Substitutions in a nanobody against a META domain protein

The starting design is a 114-residue nanobody (VHH), modelled against a META domain-containing protein from Aestuariicella, possibly just one domain of it.

Target: MARQIIPTTCLLALVLGGGCTMKDDAQSAQTLSGVWHVDYIEGRGVIDNSPAHYQFHADNQLSGHATCNQFSGAYSVEQGEITIGELATTRKMCPPALMEQEQRLLEALKRVKRWKTDNGLMYLFDANGAELFRGGPWNK

Starting design: QVQLQESGGGLVQAGGSLRLSCAASGSNLYILTAGWYRQAPGKQREFVAISMDEITYYAGSVKGRFTISRDNAKNTVYLQMNSLEPEDTAVYYCNVEDIFNDYWGQGTQVTVSA

Modelled complex:
Amino acid sequence: MARQIIPTTCLLALVLGGGCTMKDDAQSAQTLSGVWHVDYIEGRGVIDNSPAHYQFHADNQLSGHATCNQFSGAYSVEQGEITIGELATTRKMCPPALMEQEQRLLEALKRVKRWKTDNGLMYLFDANGAELFRGGPWNK
Amino acid sequence: QVQLQESGGGLVQAGGSLRLSCAASGSNLYILTAGWYRQAPGKQREFVAISMDEITYYAGSVKGRFTISRDNAKNTVYLQMNSLEPEDTAVYYCNVEDIFNDYWGQGTQVTVSA
């Protein structure tokens, strides 16, 4: 009786070929997940009751609220580094204080390259390690 | 899925008052921001009022005359318009946002006669 032979070498090749890159990307995506309030932009606190928030979706889409308008765009993660593509926004007008914060948020967002979570807070950084955003999870 | 229904518009004499209502349908809607915009014929849509929870902002032309408020239990946004002037004549649009989406009403006409 001939038994079906499954070559053991395929299992070893799969382990060697996938381990480093796929594991790192999966851990990175898990730590980015969720909706994050924007509490600080470049060390400056946001306006009272600011609605600003963002979400990096698993399908490589970024969406959020920039204070007055909503935004969306594509992103990618390679070797722990975020690259954010061009952002589309809605086009309503708000009072100057909201529009000024929105501009600061959108300009800083274009420069995001790295992130970390620490004590339940999300931190986003530029390529040089300068803090661009800090905020807690959106609880509601 | 979420729809906004404005009401309370109409014709009123200068110096009069109107109260606009904007009812949002949706059992799971949490209003993040709410606002009112208006558009007169041949003009761009302009900001009137916004509510971000307890904090409110108004256009300079309506400050002191108009009041935005909301009843989160009823998912309803209001605009109380006092001391109306002919220059307030426009279609008024309700805007409501939740965490993910931006919703607009169909508009309600306000006409202020001299």

Residues are numbered sequentially along each chain, not by an antibody scheme. Nothing here has been tested at the bench: the structures and all effects on binding are computed.

The nanobody meets a site made of loops, strands and a little helix. Its CDR1 rests on the target's Pro51 and Trp138, and its CDR2 spans Asn49, Pro51, Pro95 and Leu98. CDR3 lies along Val35, His53, His65 and Gln70 and joins the framework in surrounding the target's Lys92. Each mutant is made from, and compared with, the working design, meaning the best so far.

1. Problem: What does Leu32Phe in CDR1 do? Solution: The mutant scores far below the working design. Leucine sits against the target's Pro51 and Trp138, whereas with phenylalanine the model cannot place the nanobody reliably. A rigid ring may be too bulky here. Leu32 stays.

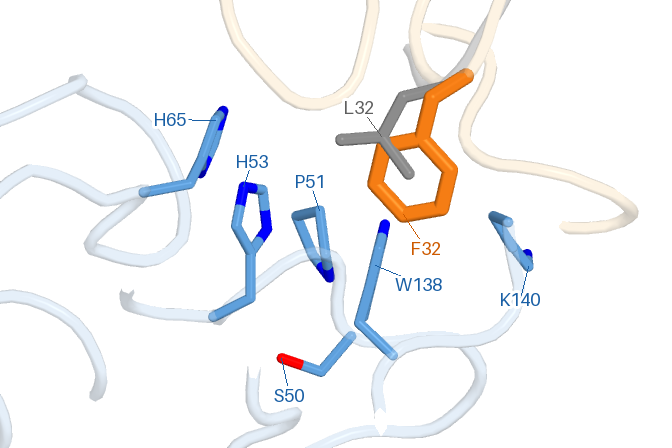
Leu32Phe near the target's Pro51 and Trp138, with the old side chain gray, the new one orange and target residues blue. Each close-up shows one of several predicted models, with close polar atoms joined by dashes; the text counts only contacts that most of the models share.

2. Problem: How does Ile55Tyr in CDR2 fare together with Glu97Ser and Ile99Val in CDR3? Solution: The mutant underperforms in silico and is dropped. Tyr55 adds the target's Asp48 to its contact with Asn49, and small gains appear elsewhere. However, Ser97 gives up hydrogen bonds to the target's His65 and Gln70 and has only a hydrogen bond to Lys92 in place of a salt bridge, while Val99 no longer reaches Val35. The lost charge is a plausible cause, though it is not isolated.

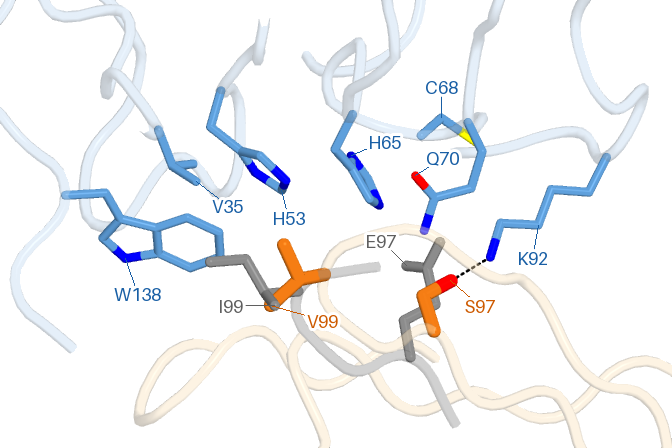
Ile99Val and Glu97Ser, with target residues including Val35, His65, Gln70 and Lys92.

3. Problem: What follows from Thr33Tyr in CDR1? Solution: The predicted effect is strongly negative. Threonine lies against the target's Pro51, but the tyrosine mutant has no trustworthy docked position. The space probably cannot accept a large, stiff ring, and Thr33 remains.

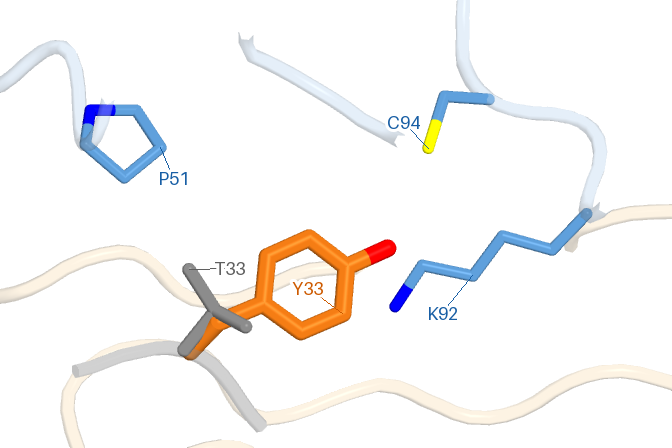
Thr33Tyr beside the target's Pro51, Lys92 and Cys94.

4. Problem: How does Asp98Leu in CDR3 compare? Solution: The modelled interaction gets weaker. Either side chain only grazes the target's Gln70, but the neighbouring Glu97 of the binder loses its hydrogen bond to that residue. The aspartate may help shape the loop, or simply suit an exposed position better than leucine does. It is kept.

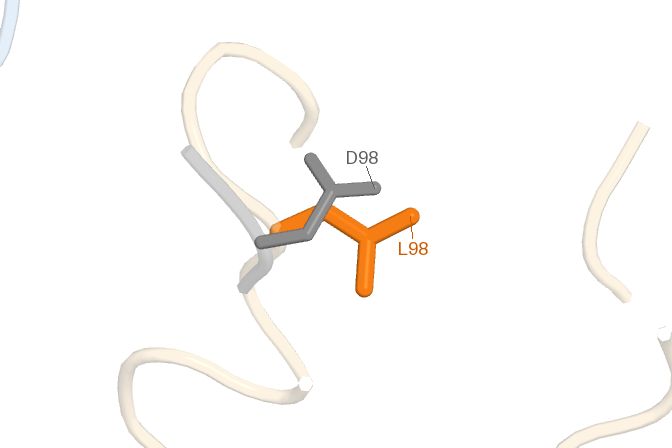
Asp98Leu, with no target residue near enough to be drawn.

5. Problem: What happens with Ile50Lys in CDR2? Solution: It is predicted to be about neutral. Isoleucine just brushes the target's Cys94 and Leu98. Lysine meets both more fully, but brings its positive charge close to the target's Lys92. Better packing and repulsion may cancel, and the working design retains Ile50.

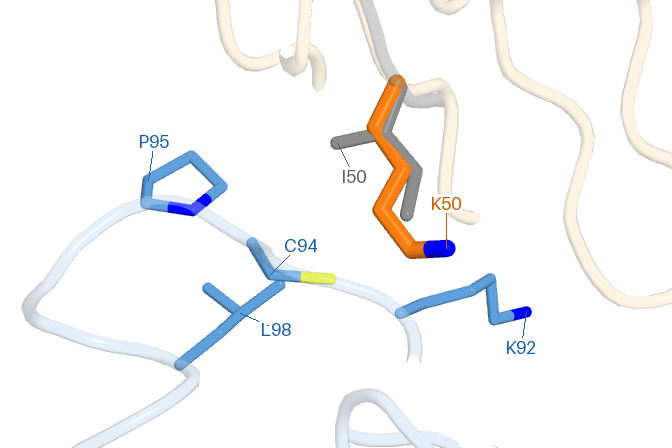
Ile50Lys among the target's Lys92, Cys94, Pro95 and Leu98.

6. Problem: What is the effect of Asn101Val in CDR3? Solution: This mutant scores below the working design and is set aside. The backbone hydrogen bond from position 101 to the target's Gln70 fades to a faint contact, and the binder's Glu97 no longer leans on His65. Valine has the same backbone groups, so its branched side chain probably acts by altering the loop's shape.

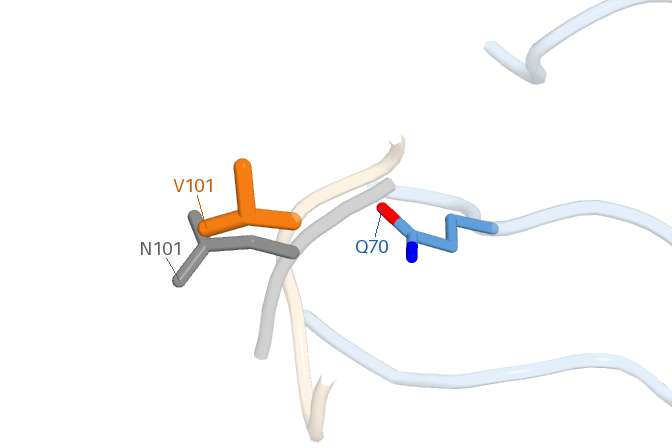
Asn101Val next to the target's Gln70.

7. Problem: Where does Phe100Met in CDR3 leave the design? Solution: The modelled interaction is essentially unchanged. Phenylalanine touches the target's Val35, while methionine leaves it and only skims Gln70. The Val35 contact seems to contribute little in this setting. With nothing gained, Phe100 stays.

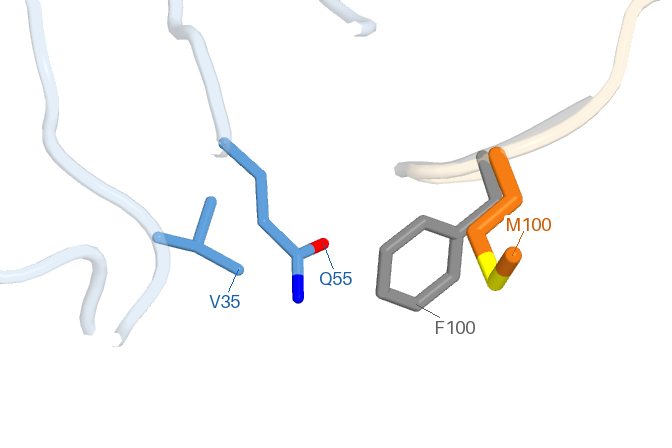
Phe100Met with the target's Val35 and Gln55.

8. Problem: What comes of combining Tyr57Asn in CDR2 with Ile99Thr and Phe100Tyr in CDR3? Solution: The combination is predicted to be strongly deleterious and is discarded. The original residues cover nonpolar target surface: Tyr57 lies on Pro95 and Leu98, Ile99 on Val35, His53 and Trp138, and Phe100 on Val35. The mutant yields no dependable complex, so we cannot tell which substitution is responsible.

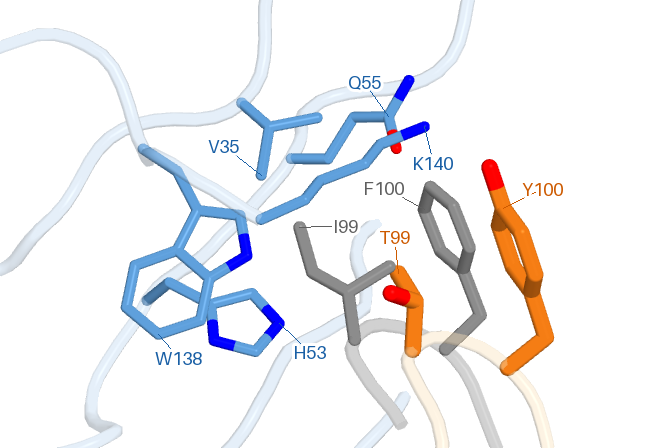
Ile99Thr and Phe100Tyr near the target's Val35, His53 and Trp138.

9. Problem: How does Asn95Gln, at the base of CDR3, turn out? Solution: The predicted effect is negative. Asparagine hydrogen-bonds to the target's Lys92, but glutamine, with the same amide one carbon further out, scarcely meets it. The binder's Asp102 also loses its salt bridge to Lys92, although Ile50 settles onto the target's Cys94. Side-chain length appears to matter around this lysine, and Asn95 is retained.

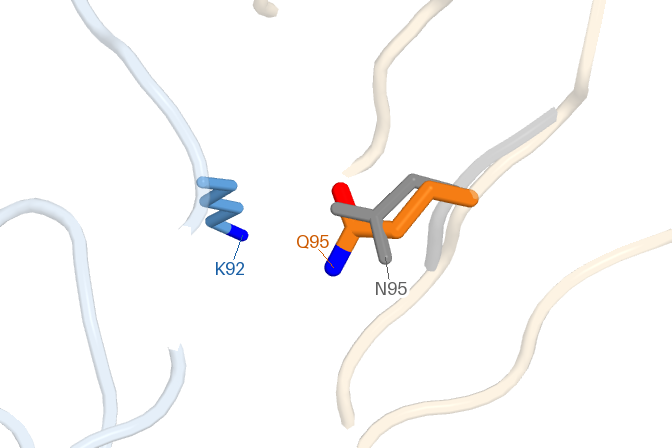
Asn95Gln beside the target's Lys92.

10. Problem: What about Leu32Tyr in CDR1 with Asn95Asp and Phe100Ser in CDR3? Solution: The mutant underperforms badly in silico and is not carried forward. It replaces residues that meet the target's Pro51 and Trp138, Lys92, and Val35, respectively, and no credible binding arrangement emerges. A ring at position 32 is suspect, given Leu32Phe, but the other substitutions may contribute.

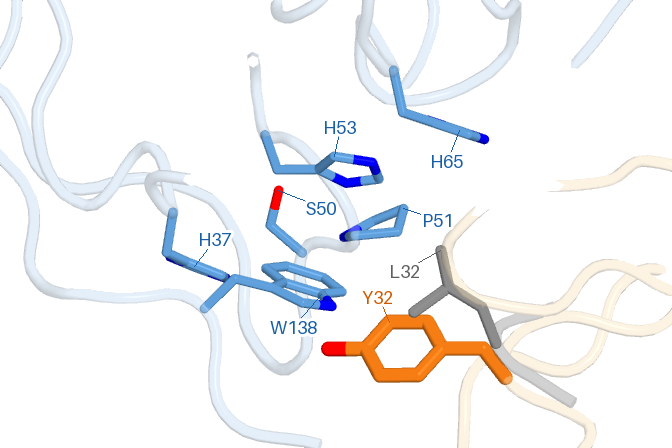
Leu32Tyr near the target's Pro51, His53, His65 and Trp138.

11. Problem: What does Ile99Asp in CDR3 do? Solution: The mutant outperforms the working design in silico and replaces it. Aspartate gives up isoleucine's packing against the target's Val35 and His53, but keeps the backbone hydrogen bond to His53 and the contact with Trp138. It also forms a hydrogen bond to Trp138. Tryptophan's ring carries an NH donor, so a well-placed acceptor may be worth more here than nonpolar bulk.

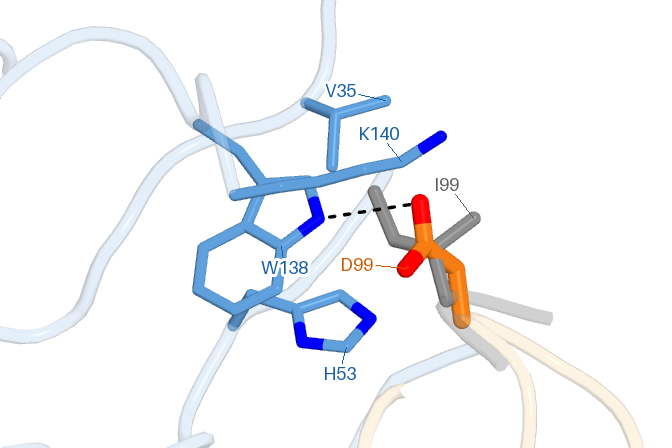
Ile99Asp with the target's Val35, His53, Trp138 and Lys140.

12. Problem: How does Asp102Glu in CDR3 fare? Solution: It scores about level with the working design. The longer acid trades the salt bridge with the target's Lys92 for contact with Thr90, and the binder's Asp99 comes to touch the target's Lys140. The salt bridge seems replaceable, perhaps because Glu97 also pairs with Lys92. The substitution is not adopted.

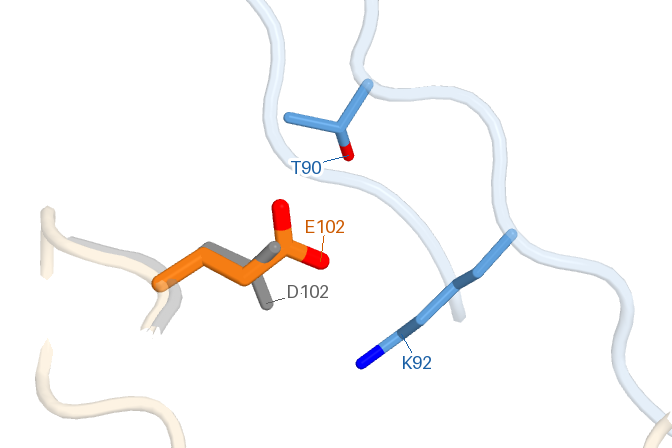
Asp102Glu beside the target's Thr90 and Lys92.

13. Problem: What results when Thr33Met in CDR1 and Ile55Val in CDR2 accompany Asp102Glu? Solution: The modelled interaction gets stronger, and all three enter the working design. Met33 exchanges threonine's firmer contact with the target's Pro51 for light touches on Pro51, His65, Thr67, Cys68, Lys92, Cys94 and Leu98. A flexible chain may fit where tyrosine's ring apparently does not. Val55 meets the target's Asp48 as well as Asn49, and Glu102 this time keeps the salt bridge to Lys92. Asp102Glu alone is about neutral, which points toward the other substitutions or the combination, but no single one can be credited.

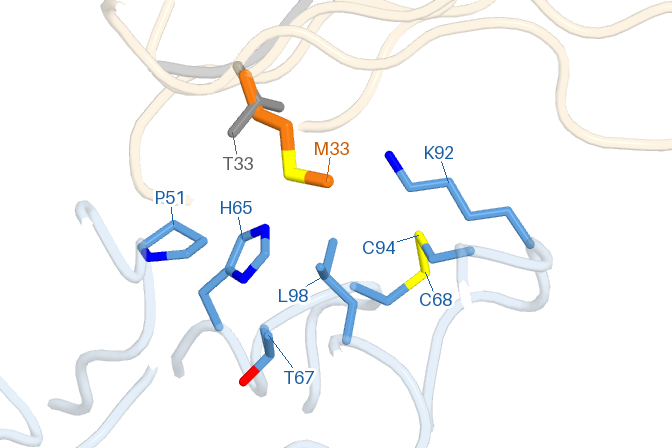
Thr33Met surrounded by the target's Pro51, His65, Thr67, Cys68, Lys92, Cys94 and Leu98.

14. Problem: What is the effect of Glu97Asp in CDR3? Solution: It is predicted to be beneficial and joins the working design. The shorter acid loses the hydrogen bond to the target's Gln70 but preserves the one to His65 and the salt bridge to Lys92. It also nestles against His65, as the binder's Leu32 now does. Keeping the charge on a shorter chain probably allows a snugger fit.

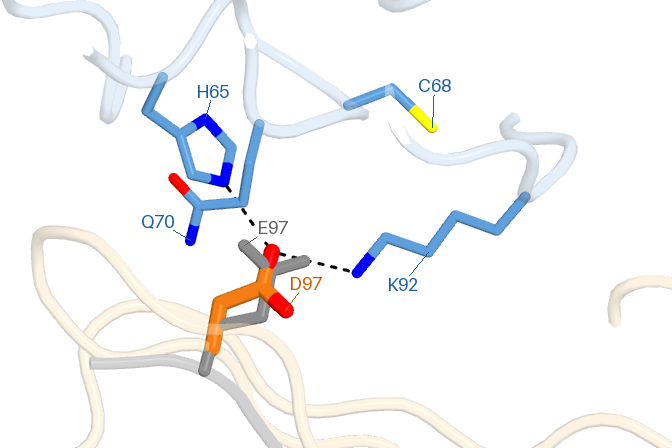
Glu97Asp among the target's His65, Cys68, Gln70 and Lys92.

15. Problem: How does Tyr57His in CDR2 fare with Phe100Ile and Glu102Asp in CDR3? Solution: The mutant scores far below the working design and is dropped. His57 still covers the target's Pro95 and Leu98, and Asp102 adds a Lys92 salt bridge to the Thr90 contact that Glu102 now makes. But Phe100 by this point spreads over the target's Val35, His53, Gln55, Ser63 and Gly64, whereas Ile100 merely grazes Gln70. The binder's Asp99 also loses its hold on His53 and Trp138. Displacement of this part of CDR3 is a likely explanation, though the substitutions are not separated.

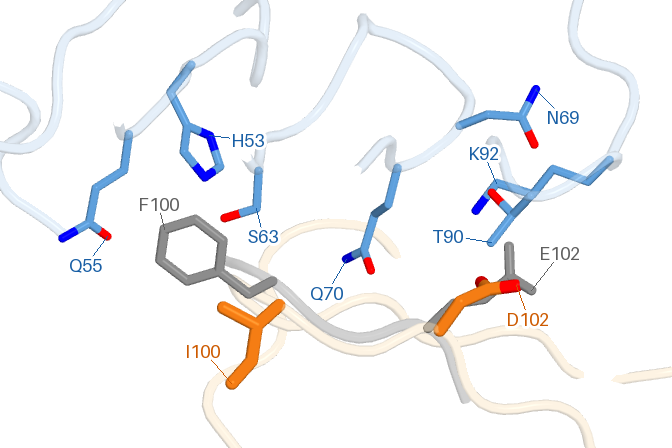
Phe100Ile and Glu102Asp, with target residues including His53, Gln55, Gln70, Thr90 and Lys92.

The best design overall is mutant 14, carrying Thr33Met, Ile55Val, Glu97Asp, Ile99Asp and Asp102Glu. It far outperforms the starting design in silico, and its interface is predicted with confidence.

Final design: QVQLQESGGGLVQAGGSLRLSCAASGSNLYILMAGWYRQAPGKQREFVAISMDEVTYYAGSVKGRFTISRDNAKNTVYLQMNSLEPEDTAVYYCNVDDDFNEYWGQGTQVTVSA

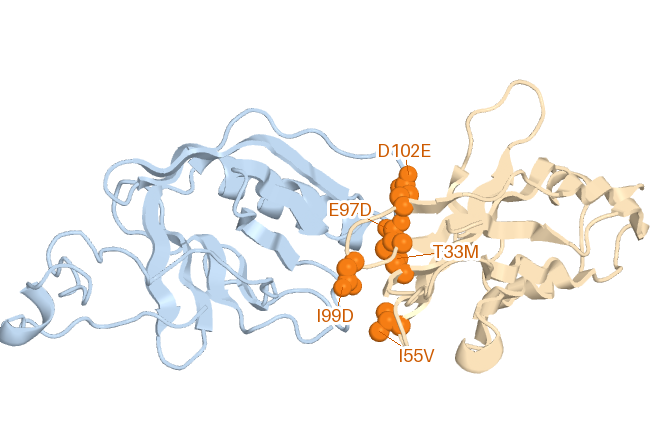
The final complex, with the target pale blue, the binder pale orange and the side chains that differ from the start as orange spheres.

What does this target want from a binder? The predictions favor short polar side chains in CDR3: Asn95 and Asp97 at the target's Lys92, Asp97 also at His65, and Asp99 at Trp138. They favor keeping Asp98 and Asn101, whose backbones bond to the target's Gln70, while either acid serves at position 102. Phe100 covers the target's strands in the final model, though methionine is tolerated earlier.

Around this polar centre, the binder's Leu32 meets Pro51, His65 and Trp138, and the flexible Met33 is accommodated. Met52 and Val55 meet the target's Asn49 loop, and Phe47 and Tyr57 cover Pro95, while Tyr37 and Trp104 flank Lys92; Met52 and these framework residues are never varied. The predictions argue against aromatic rings at positions 32 and 33, a longer amide at 95, leucine at 98 and valine at 101, and, less certainly, against removing the charge at 97 or pulling residues 99 and 100 off the target.